The target was a Toprim domain-containing protein, or possibly one domain of it. Its site was a mostly helical surface, bordered by loops and a strand near the end of the chain, and the binder was a nanobody (VHH).

Target sequence: MRRNLLITETTMKGKGSQKQARLERLKNEIVDYVATTPGASAADIVAFLSNERKMRNHGLTTRKVGLFIPRYLSEMINFRLDSSTGKRIYHLAS

Starting nanobody: EVQLVESGGGLVQPGGSLRLSCAASDYPVSLLNVGWYRQAPGKGREFVAAISSPGSIYYADSVKGRFTISRDNSKNTVYLQMNSLRAEDTAVYYCAAVRKGYPLRLYWGQGTQVTVSS

The predicted pose of the binder on its target:
């Protein structure tokens, strides 16, 4: 039975500060949204997270999202440029 | 290392059915968010359906009522039952999995071709 793999369900226990936990939650929320929403722009991400009360709308802007994704999520999320608007359209990296 | 293998694609007439399988190995599928995506020639990759680790299910509007995602933990497999198939469903279908937590990881299968043609 694979349940005896001794997979440490590595938790955030002892891993760091409340700031690190907030960072990891933001990563997960952005990936979840992009994973289920084709054609997602930075504005779409900001609007969704701002309407999500669990995120508290910590002052996210399109500029902040545009810097966050390549810094923290470059292995998970890529983008293409929309030919008509020049805006980044995010998708899961392949 | 999580590995995903899709199967079940093929050629089918409009109105027909297919069941796609995404078999995961080396990690319990119950701990993954698993989704199906498709890409038709000349188009971008499009979300189809997903099942989260706790079991929440999501569908693209274009497939609601026709496609059903499910999970069988004893077989470590996620299924996509596709009914009432249409020509516009023709695409390569990809399974993707996200392992949440630290580190966050994304995995893709190699894809399976679905062709709906009279």
């Amino acid at each position: 039975m694979r349940r005896n793999l001794l997979i440490t369900e590595t938790t955030m226990k002892g891993k760091g500060s409340q700031k690190q936990a907030r960072l990891e939650r933001l990563k997960n929320e952005i990936v979840d949204y992009v994973a289920t929403t084709p054609g997602a722009s930075a504005a779409d991400i900001v609007a969704f997270l701002s309407n999500e009360r669990k995120m508290r709308n910590h002052g996210l802007t399109t500029r902040k999202v545009g810097l966050f994704i390549p810094r923290y999520l470059s292995e998970m999320i890529n983008f293409r440029l929309d030919s008509s608007t020049g805006k980044r359209i995010y998708h899961l990296a392949s | 290392e999580v590995q995903l293998v899709e199967s079940g694609g093929g050629l089918v007439q409009p109105g027909g059915s297919l069941r796609l399988s995404c078999a995961a190995s080396d990690y319990p599928v119950s701990l993954l968010n698993v989704g199906w995506y498709r890409q038709a020639p000349g188009k971008g990759r499009e979300f189809v359906a997903a099942i989260s680790s706790p079991g929440s299910i999501y569908y693209a509007d274009s497939v609601k009522g026709r496609f059903t995602i499910s999970r069988d933990n004893s077989k470590n497999t996620v299924y996509l039952q596709m009914n009432s198939l249409r020509a516009e469903d023709t695409a390569v279908y990809y399974c993707a999995a996200v392992r949440k937590g630290y580190p966050l990881r994304l995995y893709w299968g190699q894809g399976t071709q679905v062709t709906v043609s009279s």

Residues are numbered sequentially along each chain, not by an antibody scheme. At the start, the nanobody's CDR3 lay along target helix residues E24, K27, N28, V31 and D32 and reached across to M76 and L92. Framework residues Y37, F47 and W108 covered target A35, T36, P38 and L92 through S94. Every structure and outcome here was predicted computationally, and none was tested at the bench. Each step mutated the best design so far, the incumbent, and was judged against it.

Step 1 was L106->E, at a CDR3 leucine that rested against target M76 and L92. The substitution sharply reduced predicted affinity. The variant could not be placed reliably on the target, probably because a carboxylate was a poor partner for two hydrophobic side chains.

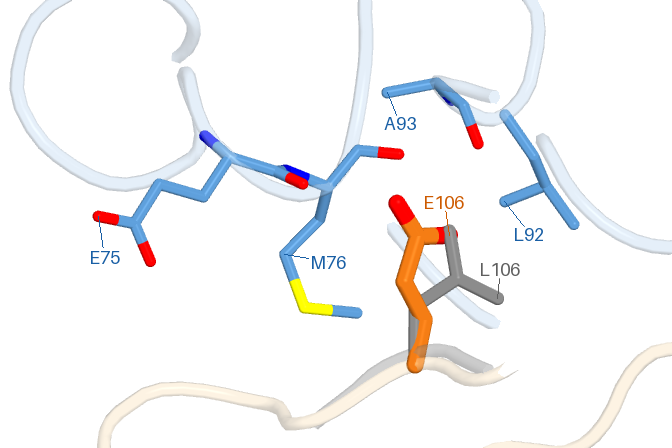
L106->E laid onto the earlier pose, with the old side chain gray, the new one orange, and target E75, M76, L92 and A93 blue. These views use one predicted model apiece and draw its polar contacts as dashes; the text counts only contacts that most of the models share.

Step 2 was L104->F + R105->D in CDR3, where the leucine met target K27 and M76 and the arginine only grazed M76. With both introduced, the computed verdict for binding was severe impairment. No dependable pose emerged. Either the bulkier ring or the charge reversal could have been responsible.

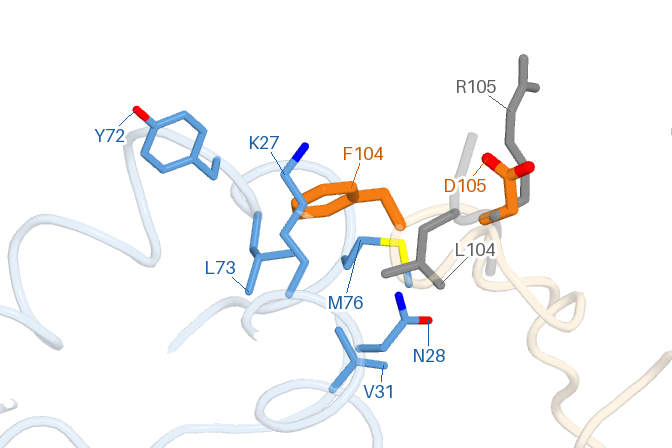
L104->F + R105->D laid onto the earlier pose, near target K27, N28, V31 and M76.

Step 3, V98->A, trimmed a CDR3 valine that sat against target V31. Modelled with the target, the variant was seemingly a much weaker binder. Its placement was uncertain, suggesting that the two lost methyl groups had supplied important hydrophobic packing.

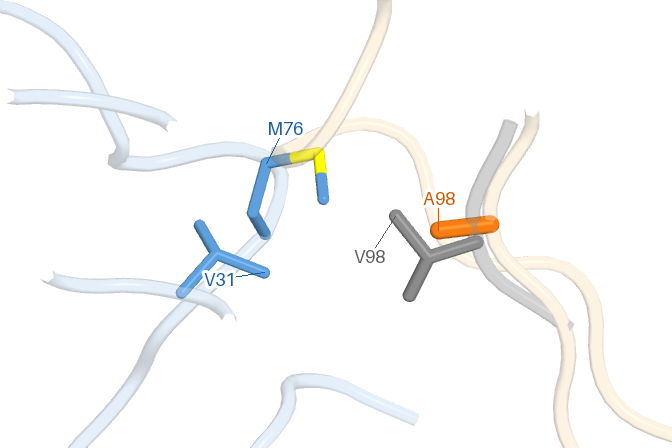
V98->A laid onto the earlier pose, beside target V31 and M76.

Step 4 was R105->Y + L106->F, replacing the arginine that brushed target M76 and the leucine against M76 and L92. Summed up briefly, the prediction was far worse. The model found no convincing arrangement. Two adjacent aromatic rings may have been too bulky, though their effects could not be separated.

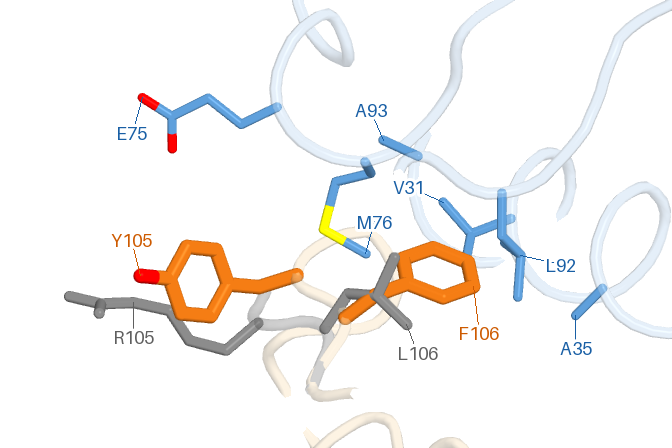
R105->Y + L106->F laid onto the earlier pose, near target E75, M76 and L92.

Step 5, R105->M, changed only the arginine, with its marginal contact to target M76. Its status: predicted affinity greatly diminished versus the incumbent. The complex was no longer modelled with confidence. So faint a contact did not explain the loss, but the positive charge may have mattered electrostatically or for the loop's shape.

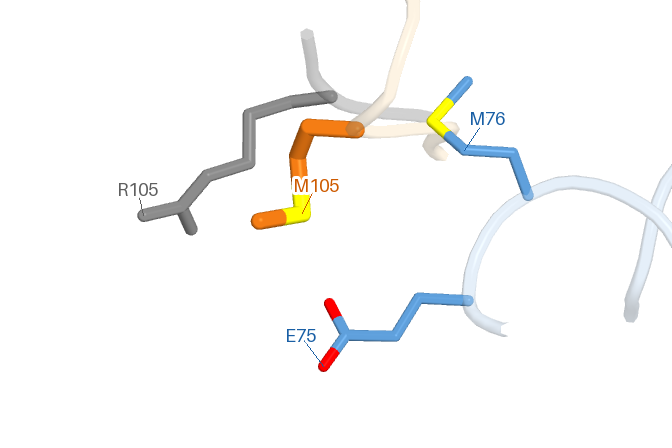
R105->M laid onto the earlier pose, beside target E75 and M76.

Step 6, L106->K, returned to the leucine against target M76 and L92. The substitution reduced predicted affinity, and the starting design remained the incumbent. No trustworthy pose was found. Charges of both signs had now fared poorly here, consistent with a patch that preferred a nonpolar partner.

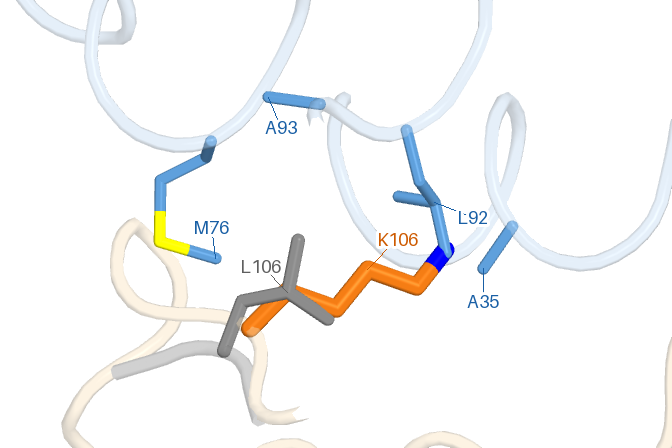
L106->K laid onto the earlier pose, near target A35, M76, L92 and A93.

Step 7 was G101->Q + L104->A in CDR3. The glycine had skimmed target E24 and N28, while the leucine leaned on K27 and M76. With this pair introduced, the modelled verdict for binding was impairment. New contacts could not be assigned reliably. Glutamine may have restricted the loop's backbone, or alanine may have offered too little packing surface.

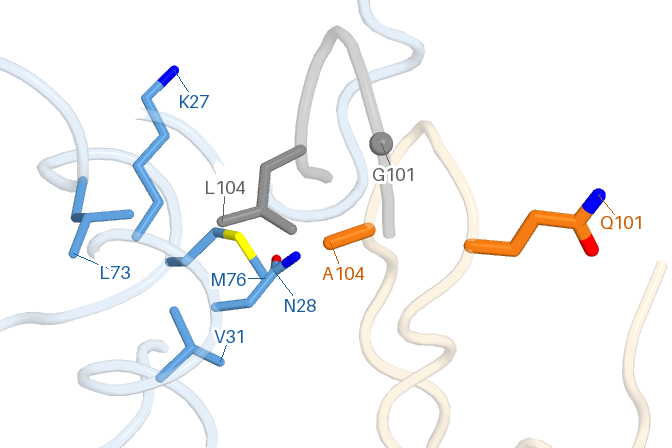
G101->Q + L104->A with target K27, N28, V31 and M76.

Step 8, L104->V, shortened that same leucine beside target K27 and M76. Modelled in complex, the variant was seemingly a much stronger binder, and it became the incumbent. The pose shifted: valine kept both contacts and added target N28 and V31, while framework R45 came to rest against target S94. A compact, beta-branched side chain probably let the loop sit more snugly against the helix.

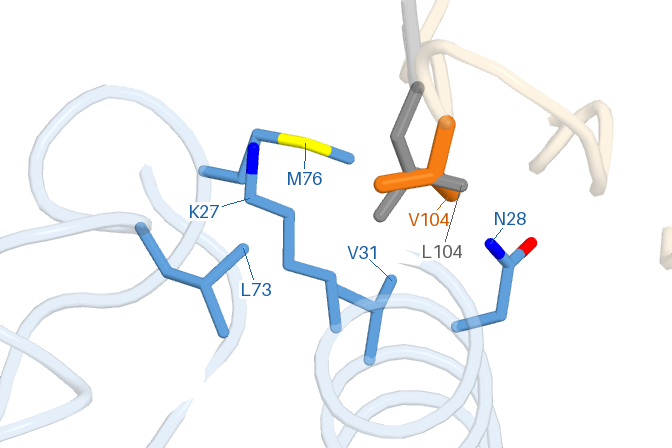
L104->V with target K27, N28, V31, L73 and M76.

Step 9, Y102->F, removed the hydroxyl from a CDR3 tyrosine lying against target E24. In a word, the prediction was neutral, and the mutation was not kept. Phenylalanine touched target Q20 as well as E24, and the hydroxyl appeared dispensable.

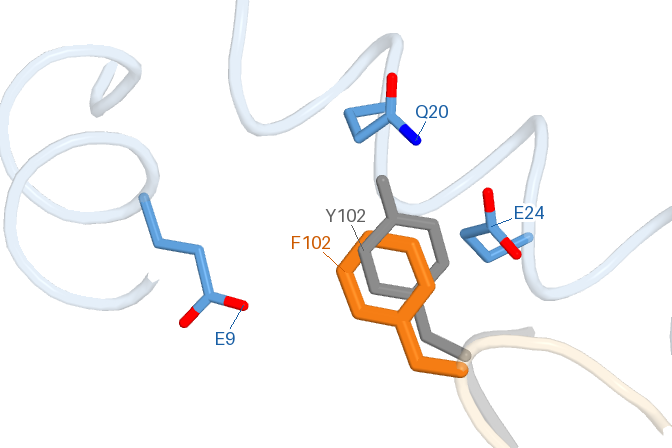
Y102->F with target E9, Q20 and E24.

Step 10 was R105->K, at the arginine still just within reach of target M76. Its status: predicted affinity retained, incumbent unchanged. Lysine made the same glancing contact. Set beside the methionine result, albeit from an earlier background, this suggested that positive charge counted for more here than packing.

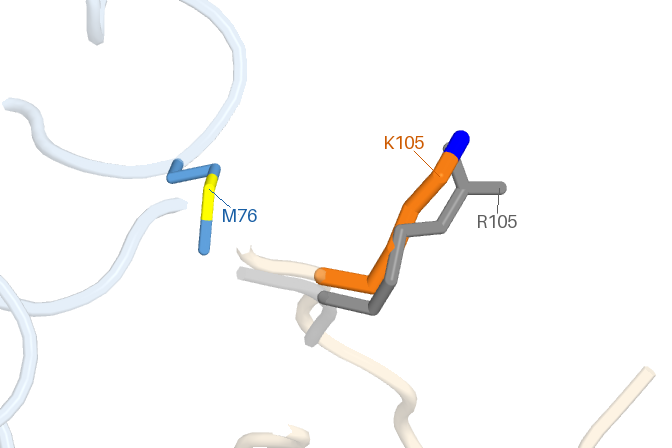
R105->K beside target M76.

Step 11, R99->Y, replaced a CDR3 arginine that had no persistent target contact. The substitution greatly reduced predicted affinity. Tyrosine made no lasting contact either, but the interface changed around it. Binder K100 gained packing and a salt bridge with target D32, a bridge present at the start but absent in the incumbent. Meanwhile binder R45 lost target S94, binder V104 lost target K27, and the backbone of binder G101 lost a hydrogen bond to target N28. The arginine may therefore have supported the loop's shape.

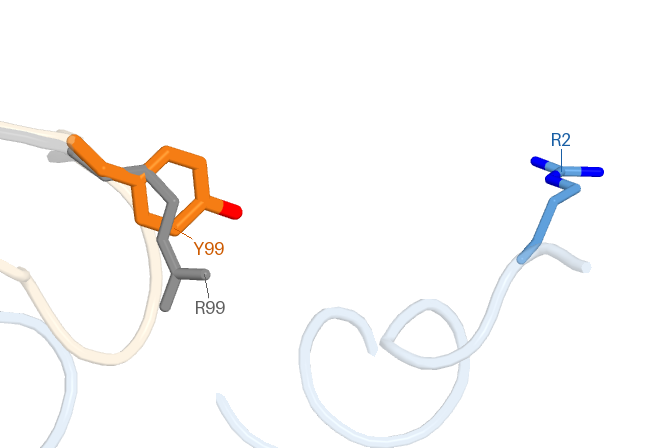
R99->Y with target R2.

Step 12 was R99->Y + G101->I, changing the noncontacting arginine along with the glycine whose backbone bonded to target N28. With both in place, the computed verdict for binding was severe impairment. The variant had no reliable pose. R99->Y had been damaging alone, so isoleucine's share was unclear.

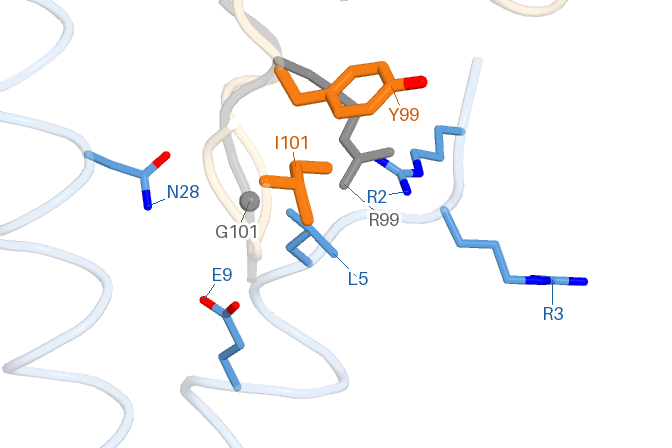
R99->Y + G101->I laid onto the earlier pose, near target R2, L5 and N28.

Step 13, K100->R, altered a CDR3 lysine that lay against target N28. The modelled variant was seemingly a stronger binder and became the incumbent, carrying V104 with it. Arginine kept the N28 contact, pressed against target D32, and formed salt bridges with both E29 and D32. Its broad guanidinium group probably spanned the two acids more readily than lysine's amine could.

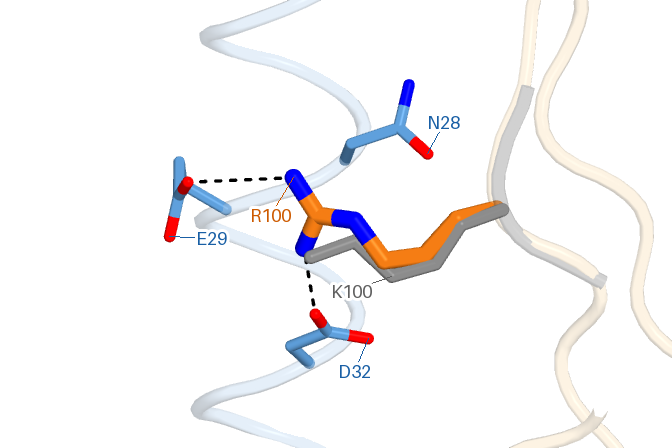
K100->R with target N28, E29 and D32, the old binder laid onto the new pose.

Step 14 was P54->E + Y102->F. The CDR2 proline had no stable target contact, and the tyrosine now touched target Q20 and E24. Put in one word, the prediction was neutral, so neither mutation was carried forward. Glutamate found no steady partner, and phenylalanine kept only E24, suggesting that the Q20 contact was worth little.

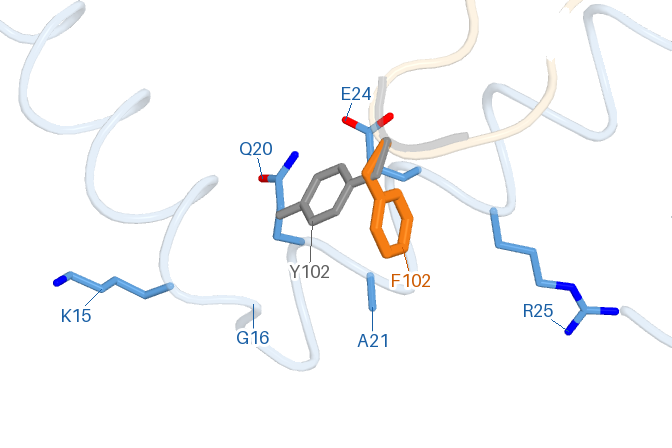
Y102->F with target Q20, A21, E24 and R25.

Step 15 was N33->T + Y102->F. The CDR1 asparagine hydrogen-bonded to target D32, and the tyrosine lay against target Q20 and E24. Status of the pair: predicted affinity improved, and both mutations entered the incumbent. Threonine kept the bond to D32, phenylalanine touched only E24, and binder R100 lost its packing against D32 while keeping its salt bridges. These contacts did not explain the gain. The earlier neutral results with Y102->F hinted at a role for the more constrained threonine, but N33->T was never tried alone.

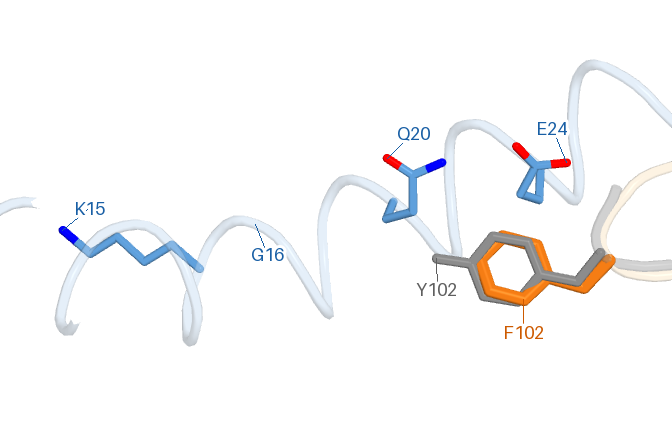
Y102->F with target K15, G16, Q20 and E24.

Step 16 was V98->Y + V104->N. Both valines touched target V31, and V104 also met target K27, N28 and M76. The double substitution sharply reduced predicted affinity. Tyrosine contacted N28, V31 and M76 and hydrogen-bonded to N28, but asparagine retained only M76, and binder G101 lost its backbone bond to N28. The large ring may have displaced the loop, or the polar amide may have suited the hydrophobic patch poorly.

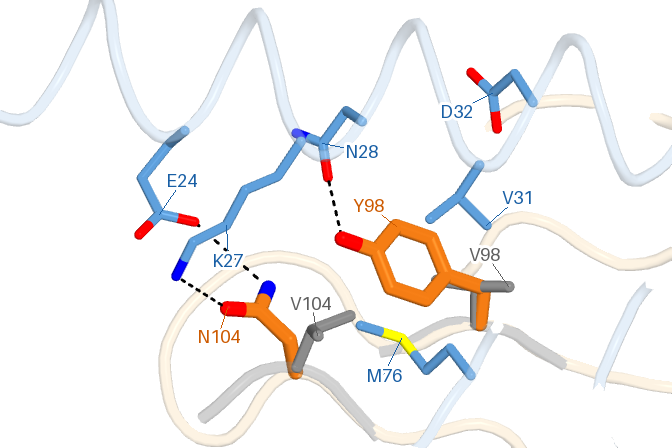
V98->Y + V104->N with target K27, N28, V31 and M76, the old binder laid onto the new pose.

Step 17 was G101->P + P103->S in CDR3. The glycine's backbone bonded to target N28, and the proline lightly brushed target E24. With these introduced, the predicted verdict for binding was severe impairment. The model could not settle on a placement. Adding a backbone constraint at one position and releasing another could have reshaped the loop, though neither mutation was isolated.

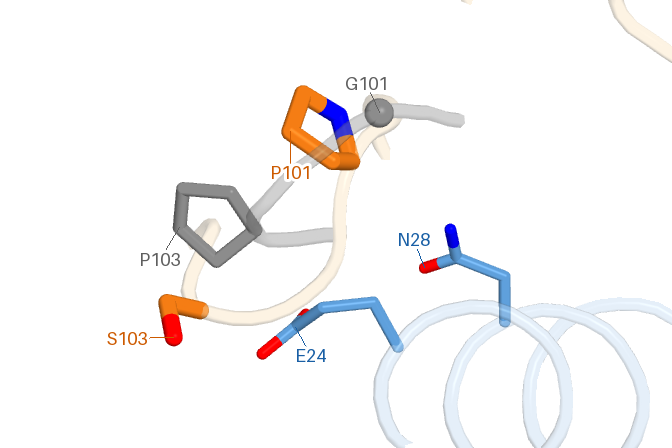
G101->P + P103->S with target E24 and N28.

Step 18, V34->T, changed a CDR1 valine that made no sustained target contact. Modelled in complex, the variant was seemingly no different as a binder, and the incumbent stayed. Threonine likewise did not engage the target, and its similar shape probably disturbed little.

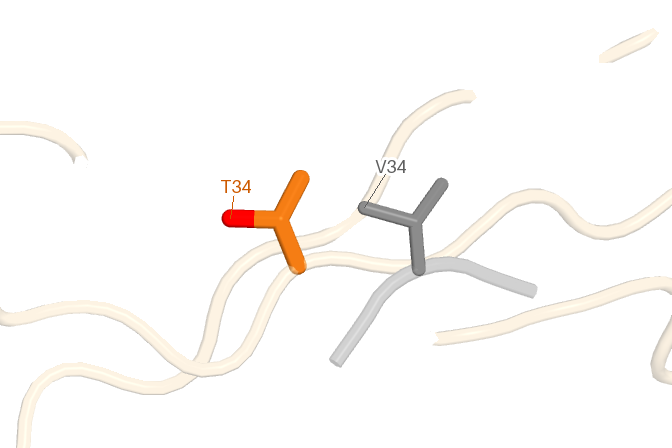
V34->T, with no target residue close enough to be drawn.

Step 19, R100->L, replaced the arginine that lay against target N28 and formed salt bridges with E29 and D32. In a word, the prediction was neutral, and arginine was retained. Leucine gave up the bridges but nestled against target L5, N28 and D32. Added packing apparently compensated, so charge was not the only way to serve this position.

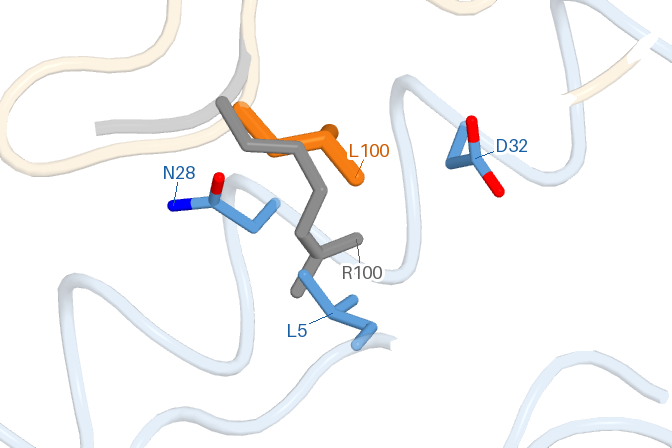
R100->L with target L5, N28 and D32, the old binder laid onto the new pose.

The best design overall was the incumbent from step 15, carrying N33->T + K100->R + Y102->F + L104->V. It was predicted to be far better than the start, and its interface was modelled with confidence.

Final nanobody: EVQLVESGGGLVQPGGSLRLSCAASDYPVSLLTVGWYRQAPGKGREFVAAISSPGSIYYADSVKGRFTISRDNSKNTVYLQMNSLRAEDTAVYYCAAVRRGFPVRLYWGQGTQVTVSS

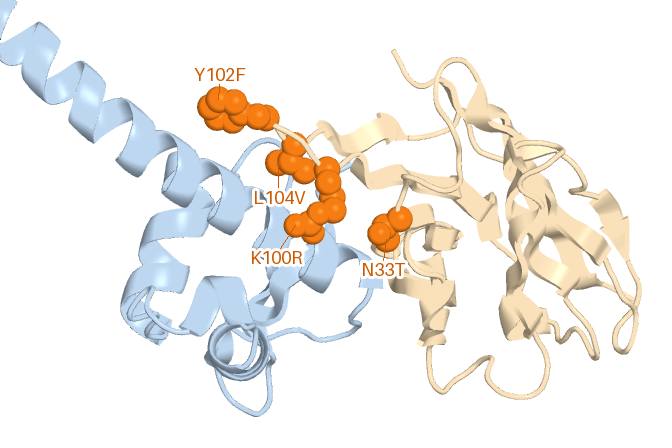
The whole final complex, with the target pale blue, the binder pale orange, and side chains that differ from the start as orange spheres.

Taken together, the predictions favored modest aliphatic side chains over the target's V31, M76 and L92 surface: valine at binder positions 98 and 104, and leucine at 106. Valine at 104 gave the largest gain. Along the polar part of the helix, they favored glycine at binder 101, its backbone bonded to target N28, and arginine at binder 100 for target E29 and D32, although leucine did about as well. Binder T33, bonded to target D32, was favored together with F102, while tyrosine and phenylalanine otherwise served similarly against target E24.

The rest of the modelled interface was never varied. Binder Y37 and W108 hydrogen-bonded to the backbones of target A35 and A93, respectively, and both met L92. Binder F47, A50 and Y58 gathered at target T36, and binder R45 reached target S94.

The predictions also favored keeping R99 and a positive charge at binder 105, despite their scant direct contact. They disfavored either charge at 106 and alanine at 98. On the weaker evidence of paired mutations, they also argued against aromatic rings at 98, 104 or 106, alanine or asparagine at 104, and replacing the loop's G101 and P103.